How does a binder grip a surface that mixes opposite charges with greasy side chains? This site on a gammaproteobacterial regulator of ribonuclease activity B domain-containing protein poses that problem, with acidic, basic and hydrophobic residues sharing helices beside a short loop.

The target sequence: MDFPKTDDGEILREMHQAGINLSATHNIDFFINFGKKKDAEKMQAEVESNGTEGRFALDENETHDGWVLCCTIAMIPRHDDIIEVERAFDKVAATHQGESDGWGMLQPEG

The starting binder, a nanobody: QVQLQQSGGGLVQAGGSLRLSCAASGRTGSIRSVGWFRQAPGKEREFVGGIYLRVNVITYADSVRGRFTISRDDAKATVYLQMNSLKPEDTAVYYCATNLGRYLDISSLDADIWGQGTQVTVSS

Co-folded model of the target and the binder:
């Protein structure tokens, strides 16, 4: 199976090599970083009020100097769909002093 | 291919409301996002707001946030721009646009397909 030569394509290749069925629906986590909790809360409120797909959770980052808003979406992880979601969240995050910071499959299938 | 047909413009007094429509036809399944833009006389075309359809993510330019709302009707392949609390500075030709090519920003002025434009005039 061939994968695009992008950072996202590398992640998909690694998932495939680990035995993950990329043609099935998985819970995909998208991460958005913020320096201030209030900015993350504003983005979360905006996207939830607009009916954005997915479940949002806000947590302090591992080094305790920032905040991570995580959006979990049940989706088939196609390369083009992953890029679209990352761009969509980065666009909204930029208006709240945040920045998208990749994606992964960090949770068991629900 | 894909075509975007606009409607809904007009003349309104300040404080009034208008709803613009952007109806897609052709291979509408290829549409991933719709952006709204406007161009006032003597000014550059500017991004107003847009919607990423897969995940229903909606974003707005600061100048219209809180006053404009984007919505969709998938059965009609149509995206709407509801404009409330209109100001004279909102006077412009409004365009909807979509990208068929991958990796283009929703706010890009190099969008692949553009609607024909709709005049909105807000009098004081």
């Amino acid at each position: 199976m061939d994968f695009p030569k992008t950072d996202d394509g590398e992640i998909l290749r690694e998932m495939h090599q680990a035995g993950i069925n990329l043609s099935a629906t998985h819970n995909i986590d998208f991460f958005i970083n913020f320096g201030k909790k209030k900015d993350a809360e504003k983005m979360q409120a905006e996207v939830e009020s607009n009916g954005t797909e997915g479940r949002f959770a806000l947590d302090e980052n591992e080094t305790h100097d920032g905040w991570v808003l995580c959006c979990t979406i049940a989706m088939i992880p196609r390369h083009d769909d992953i890029i679209e979601v990352e761009r969509a969240f980065d666009k909204v995050a930029a208006t709240h002093q945040g920045e998208s910071d990749g994606w992964g499959m960090l949770q068991p299938e629900g | 291919q894909v075509q975007l047909q606009q409607s809904g413009g007009g003349l309104v007094q300040a404080g009034g409301s208008l709803r613009l429509s952007c109806a897609a036809s052709g291979r509408t399944g290829s549409i991933r996002s719709v952006g709204w833009f406007r161009q006032a006389p003597g000014k550059e075309r500017e991004f107003v707001g847009g919607i990423y359809l897969r995940v229903n993510v909606i974003t707005y330019a600061d100048s219209v946030r809180g006053r404009f709302t984007i919505s969709r009707d998938d059965a009609k392949a149509t995206v709407y721009l509801q404009m409330n609390s209109l100001k004279p500075e909102d006077t412009a030709v409004y365009y909807c646009a979509t990208n068929l090519g991958r990796y283009l920003d929703i706010s890009s002025l190099d969008a692949d397909i553009w609607g024909q434009g709709t005049q909105v005039t807000v009098s004081s």

Numbering is sequential along each chain, not by an antibody scheme. All structures and binding effects here come from computation rather than laboratory measurement. Each step mutates the parent sequence, meaning the best design so far.

## Step 1: Positions 103 and 105

Q: Do tyrosine 103 to phenylalanine and aspartate 105 to tyrosine leave binding better or worse?

A: Far worse, by prediction. In the parent's CDR3, Tyr103 lies against target His79, Ile83 and Arg87, while Asp105 forms a salt bridge with Lys91. The variant cannot be placed reliably. Losing that charge pair may matter, but the mutations are not tested separately.

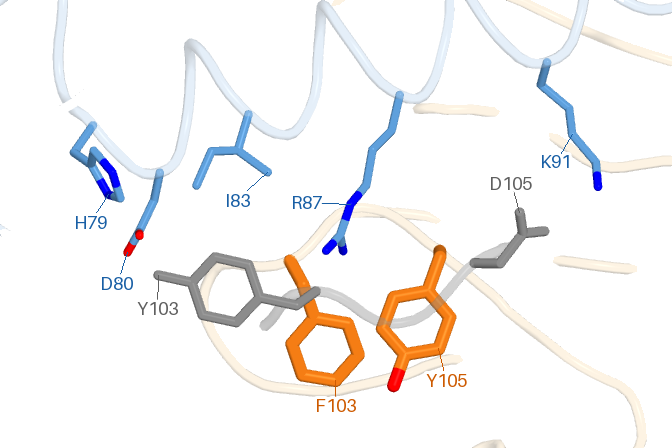
Tyrosine 103 to phenylalanine and aspartate 105 to tyrosine, overlaid on the parent's pose near Arg87 and Lys91, with old side chains gray, new ones orange and target residues blue. Here and below, any dashes link polar atoms that lie close in one sampled model; some don't hold up in repeat predictions, and the text doesn't count them.

## Step 2: Positions 56 and 103

Q: With asparagine 56 to glutamine and tyrosine 103 to glutamate, would binding strengthen?

A: Yes, it is predicted to strengthen. In CDR2, the longer Gln56 keeps hydrogen bonds to target Asn50 and Thr52, trading the one to Gly51 for packing against Gly51 and Thr52. Glu103 gives up the tyrosine's contacts. Either mutation could be responsible, and both carry forward.

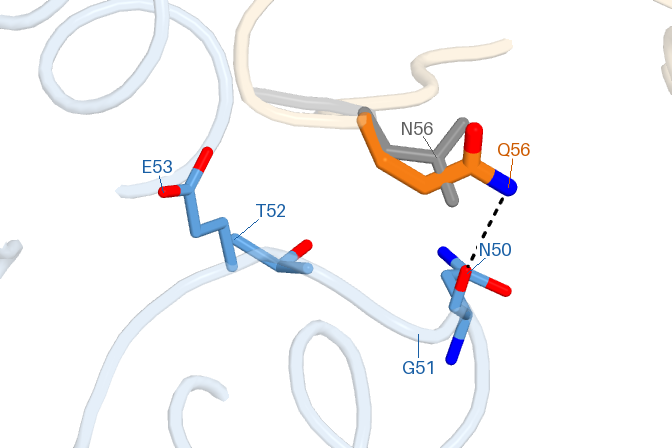
Asparagine 56 to glutamine beside target Asn50, Gly51 and Thr52.

## Step 3: Position 33

Q: Is serine 33 to alanine bad news for binding?

A: No, the prediction is neutral. Neither side chain at this CDR1 position makes lasting contact with the target, so the hydroxyl seems dispensable. The parent stays.

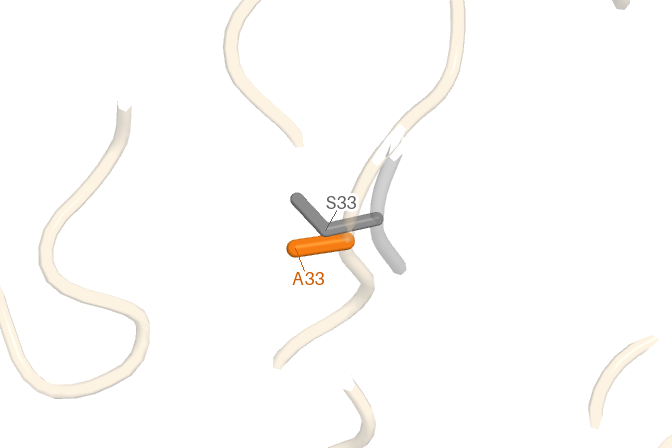
Serine 33 to alanine, with no target residue close enough to draw.

## Step 4: Position 55

Q: Should the valine 55 to histidine variant bind worse than the parent sequence?

A: Yes, much worse in the model. Val55 in CDR2 rests against target Val85 and pairs its backbone with Glu53. With histidine, no trustworthy complex emerges, suggesting that a polar ring fits this hydrophobic spot poorly.

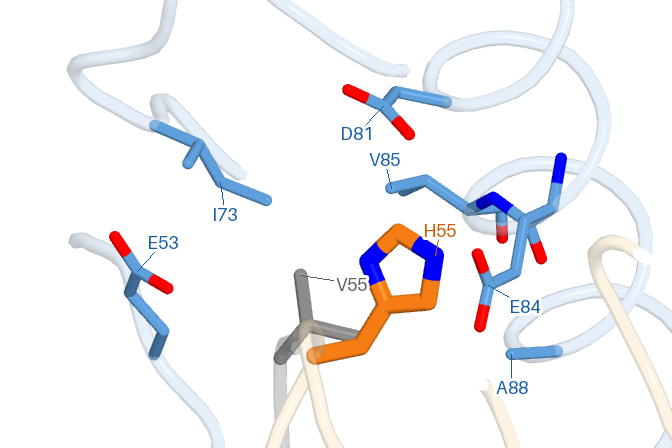
Valine 55 to histidine, overlaid on the parent's pose near target Glu53, Ile73 and Val85.

## Step 5: Positions 32 and 58

Q: With arginine 32 to leucine and isoleucine 58 to tryptophan, is affinity gained or lost?

A: Predicted affinity drops sharply. Arg32 in CDR1 bridges target Asp81 and Glu84, and Ile58 in CDR2 leans on Asn50. The variant's placement is uncertain; lost charge, added bulk or both could be the cause.

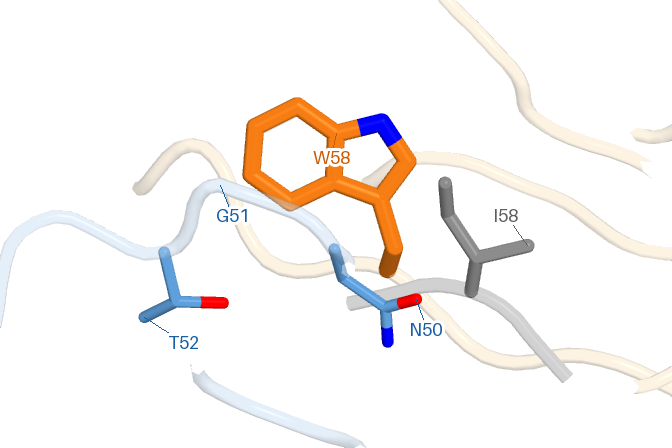
Isoleucine 58 to tryptophan near target Asn50, Gly51 and Thr52.

## Step 6: Position 32

Q: Does arginine 32 to histidine make binding tighter or looser?

A: Much looser, the model predicts, and no dependable pose remains. Shorter and mostly neutral, histidine is a poor substitute in salt bridges to target Asp81 and Glu84, which this parent appears to rely on.

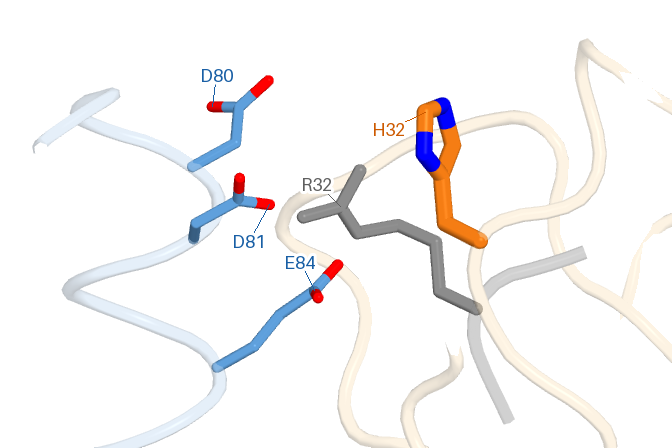
Arginine 32 to histidine near target Asp80, Asp81 and Glu84.

## Step 7: Positions 32 and 55

Q: Do arginine 32 to asparagine and valine 55 to threonine leave binding better or worse?

A: Far worse, as computed, with no convincing binding arrangement. Asparagine removes the charge facing target Asp81 and Glu84, while threonine brings a hydroxyl to the hydrophobic contact with Val85. Both could hurt.

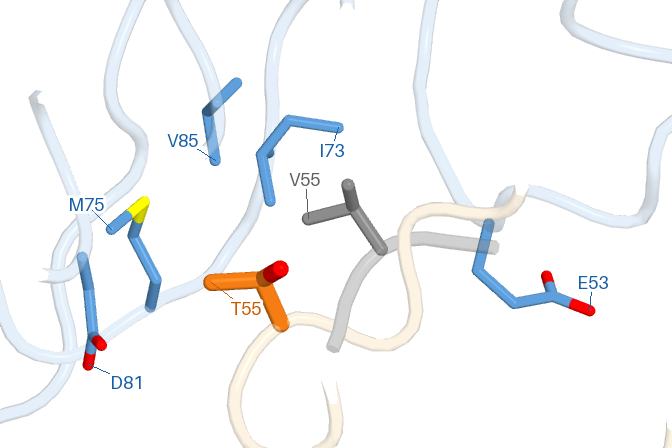
Valine 55 to threonine near target Glu53, Ile73 and Val85.

## Step 8: Positions 32 and 54

Q: Would arginine 32 to histidine plus arginine 54 to histidine strengthen binding?

A: No, predicted binding weakens greatly. Arg54 in CDR2 only grazes target Glu53 and Met75, and the variant has no reliable pose. His32 alone already does this, so the effect of His54 is unclear.

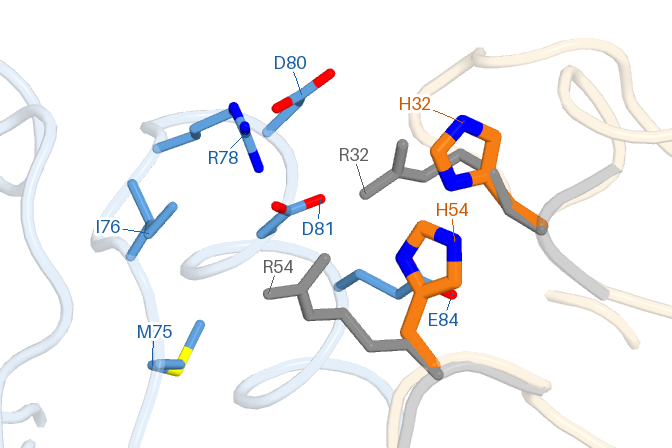
Arginines 32 and 54 to histidine, overlaid on the parent's pose near target Met75, Asp81 and Glu84.

## Step 9: Positions 32 and 55

Q: Is arginine 32 to histidine with valine 55 to isoleucine bad news?

A: No, good news: predicted binding rises. His32 loses the salt bridges but still touches target Glu84. Ile55 keeps the backbone bond to Glu53 and the Val85 contact, and adds packing against Glu53 and Phe89. Binder Arg102 also gains contact with Asp80.

Since His32 alone fares badly in this same parent, the rescue traces to Ile55, whose extra carbon probably fills the hydrophobic patch better. Both mutations carry forward.

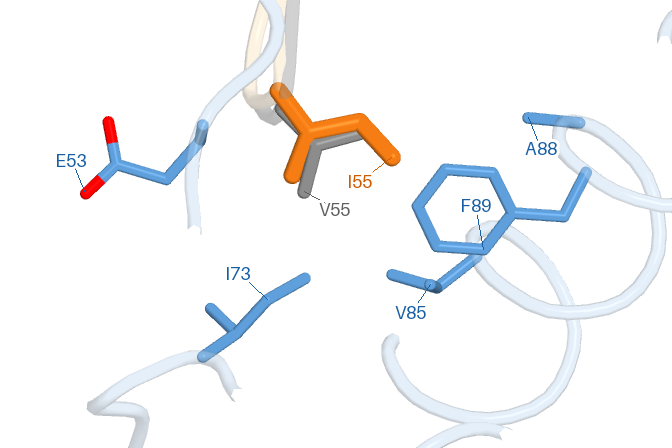
Valine 55 to isoleucine among target Glu53, Val85 and Phe89.

## Step 10: Positions 56 and 102

Q: Should glutamine 56 to glycine with arginine 102 to serine bind worse than the parent sequence?

A: Yes, it is expected to bind far worse. Gly56 retains only the backbone bond to target Thr52. In CDR3, Ser102 merely brushes the acidic patch where arginine bridged Asp81 and lay against Asp80 and Glu84. Either loss could explain the drop.

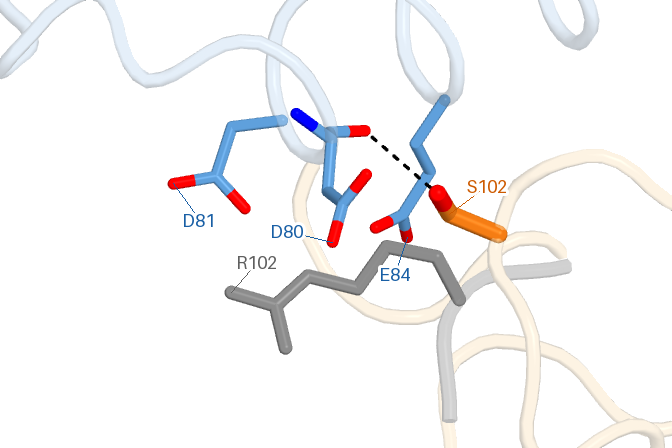
Arginine 102 to serine near target Asp80, Asp81 and Glu84.

## Step 11: Positions 102 and 104

Q: With arginine 102 to lysine and leucine 104 to isoleucine, is affinity gained or lost?

A: It is lost, by prediction. Lys102 still bridges target Asp81 but misses Glu84, as do binder Tyr52 and Glu103 now. Position 104 is marginal with either residue. Arginine's broader charged head may span these acids better, though the mutation is not isolated.

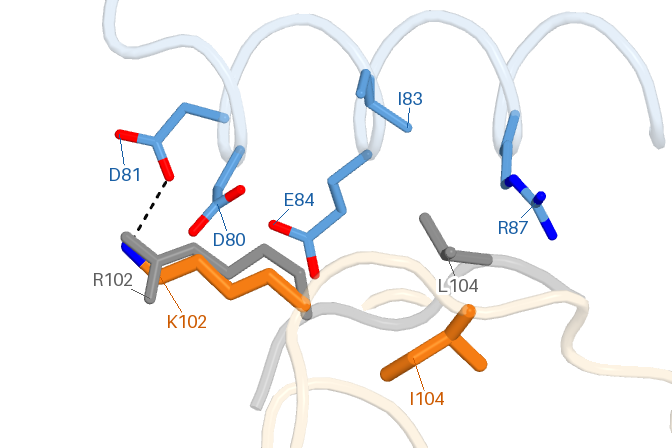
Arginine 102 to lysine and leucine 104 to isoleucine near target Asp81, Glu84 and Arg87.

## Step 12: Positions 103 and 106

Q: Do glutamate 103 to glutamine and isoleucine 106 to phenylalanine make binding tighter or looser?

A: Much looser in the model. Gln103 contacts target Glu84, but Phe106 only skims Lys91, where isoleucine sat snugly, and binder Gln56 slips off Gly51. These modest shifts do not fully explain so large a fall.

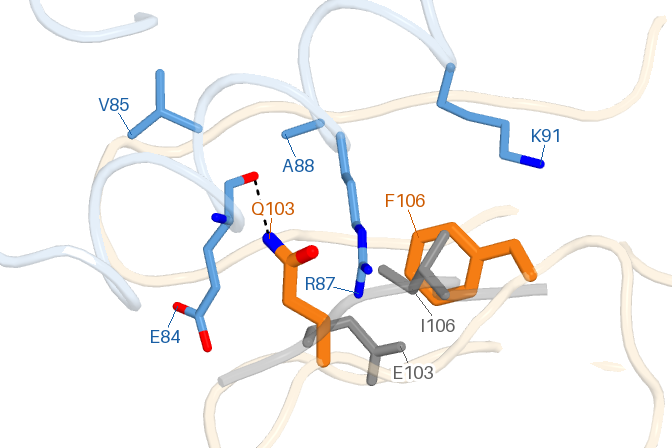
Glutamate 103 to glutamine and isoleucine 106 to phenylalanine near target Glu84, Arg87 and Lys91.

## Step 13: Position 107

Q: Does serine 107 to aspartate leave binding better or worse?

A: Better, by prediction. This CDR3 residue turns a hydrogen bond with target Lys91 into a salt bridge, and binder Arg102 gains a bridge to Glu84. Improved charge matching is the likely reason. Asp107 joins the parent sequence.

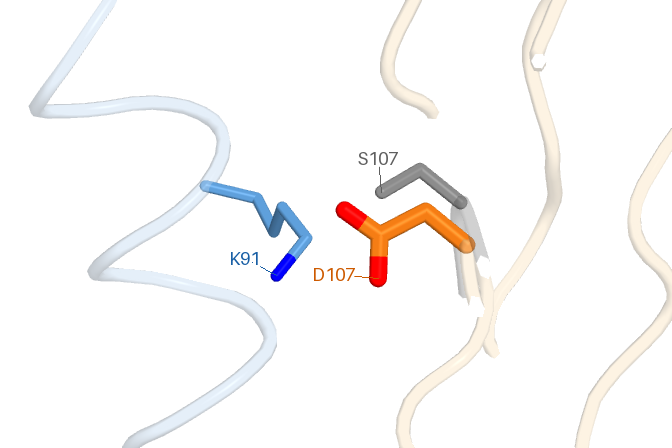
Serine 107 to aspartate beside target Lys91.

## Step 14: Positions 54 and 106

Q: With arginine 54 to glycine and isoleucine 106 to arginine, would binding strengthen?

A: No, it is predicted to weaken severely, leaving no credible pose. Both original residues touch the target only lightly, so contacts explain little. Glycine might loosen CDR2, or arginine might repel target Lys91.

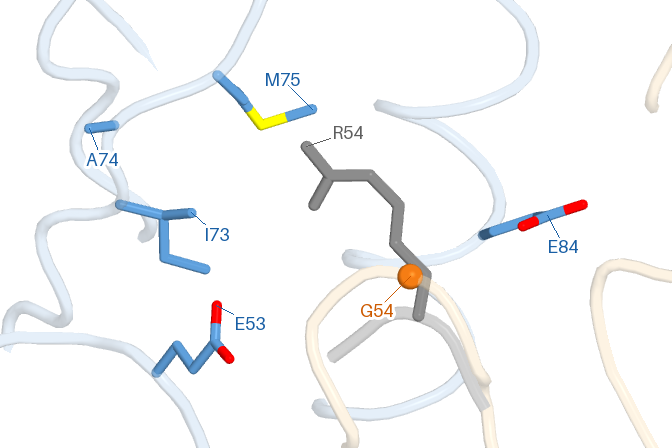
Arginine 54 to glycine near target Glu53, Ile73 and Met75.

## Step 15: Position 59

Q: Is threonine 59 to valine bad news for binding?

A: No, computed binding is about level. Thr59 in CDR2 rests against target Lys91, while the similarly shaped valine lightly touches Lys91 and Val92. The hydroxyl seems unimportant, and the parent stays.

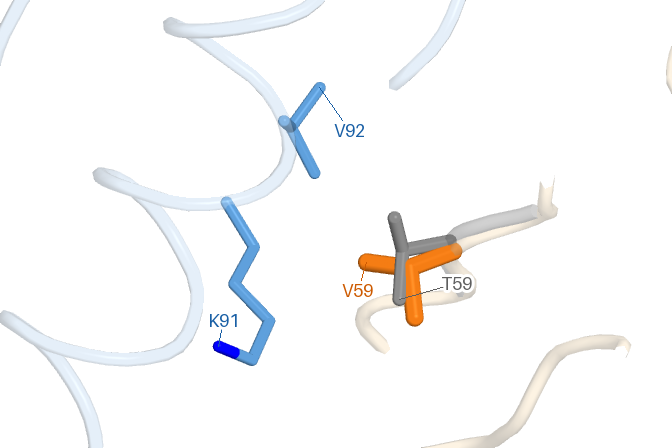
Threonine 59 to valine beside target Lys91 and Val92.

## Step 16: Positions 102 and 106

Q: Should arginine 102 to proline with isoleucine 106 to tyrosine bind worse than the parent sequence?

A: Yes, far worse in the prediction. Tyr106 settles against target Lys91, but Pro102 forfeits the salt bridges to Asp81 and Glu84, and binder Gln56 and Val57 lose packing against the target loop. The missing charge is a plausible, unisolated cause.

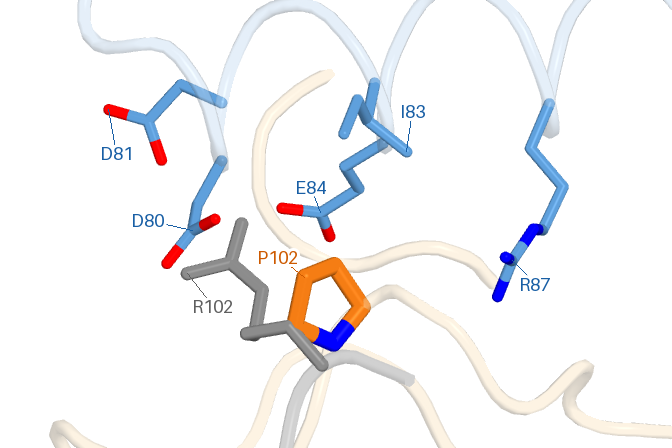
Arginine 102 to proline near target Asp80, Asp81 and Glu84.

## What this target wants

The best design comes from step 13 and carries His32, Ile55, Gln56, Glu103 and Asp107. It is predicted to bind far better than the start, with a confidently modelled interface.

Its sequence: QVQLQQSGGGLVQAGGSLRLSCAASGRTGSIHSVGWFRQAPGKEREFVGGIYLRIQVITYADSVRGRFTISRDDAKATVYLQMNSLKPEDTAVYYCATNLGRELDIDSLDADIWGQGTQVTVSS

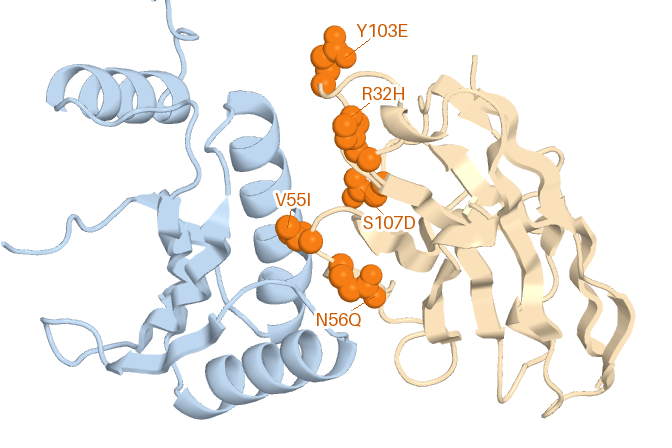
The final complex, with the target pale blue, the binder pale orange and mutated side chains as orange spheres.

The predictions favor a CDR2 that combines hydrophobic packing with hydrogen bonds. Binder Ile55 meets target Val85, Val57 meets Ala88 and Phe89, and Tyr52 meets Glu84 and Ala88, while Gln56 follows the loop from Asn50 to Thr52. Position 55 does best with isoleucine and poorly in variants with polar residues.

They also favor matched charges: binder Arg102 against target Asp81 and Glu84, Asp105 and Asp107 against Lys91, and framework Arg65 against Glu46. Positions 33 and 59 tolerate conservative swaps.

Avoid removing Arg32 without compensation such as Ile55. Be wary, too, of replacing Arg102 or putting aromatics or arginine at 106: all such variants are predicted to bind worse, although each carries a second mutation.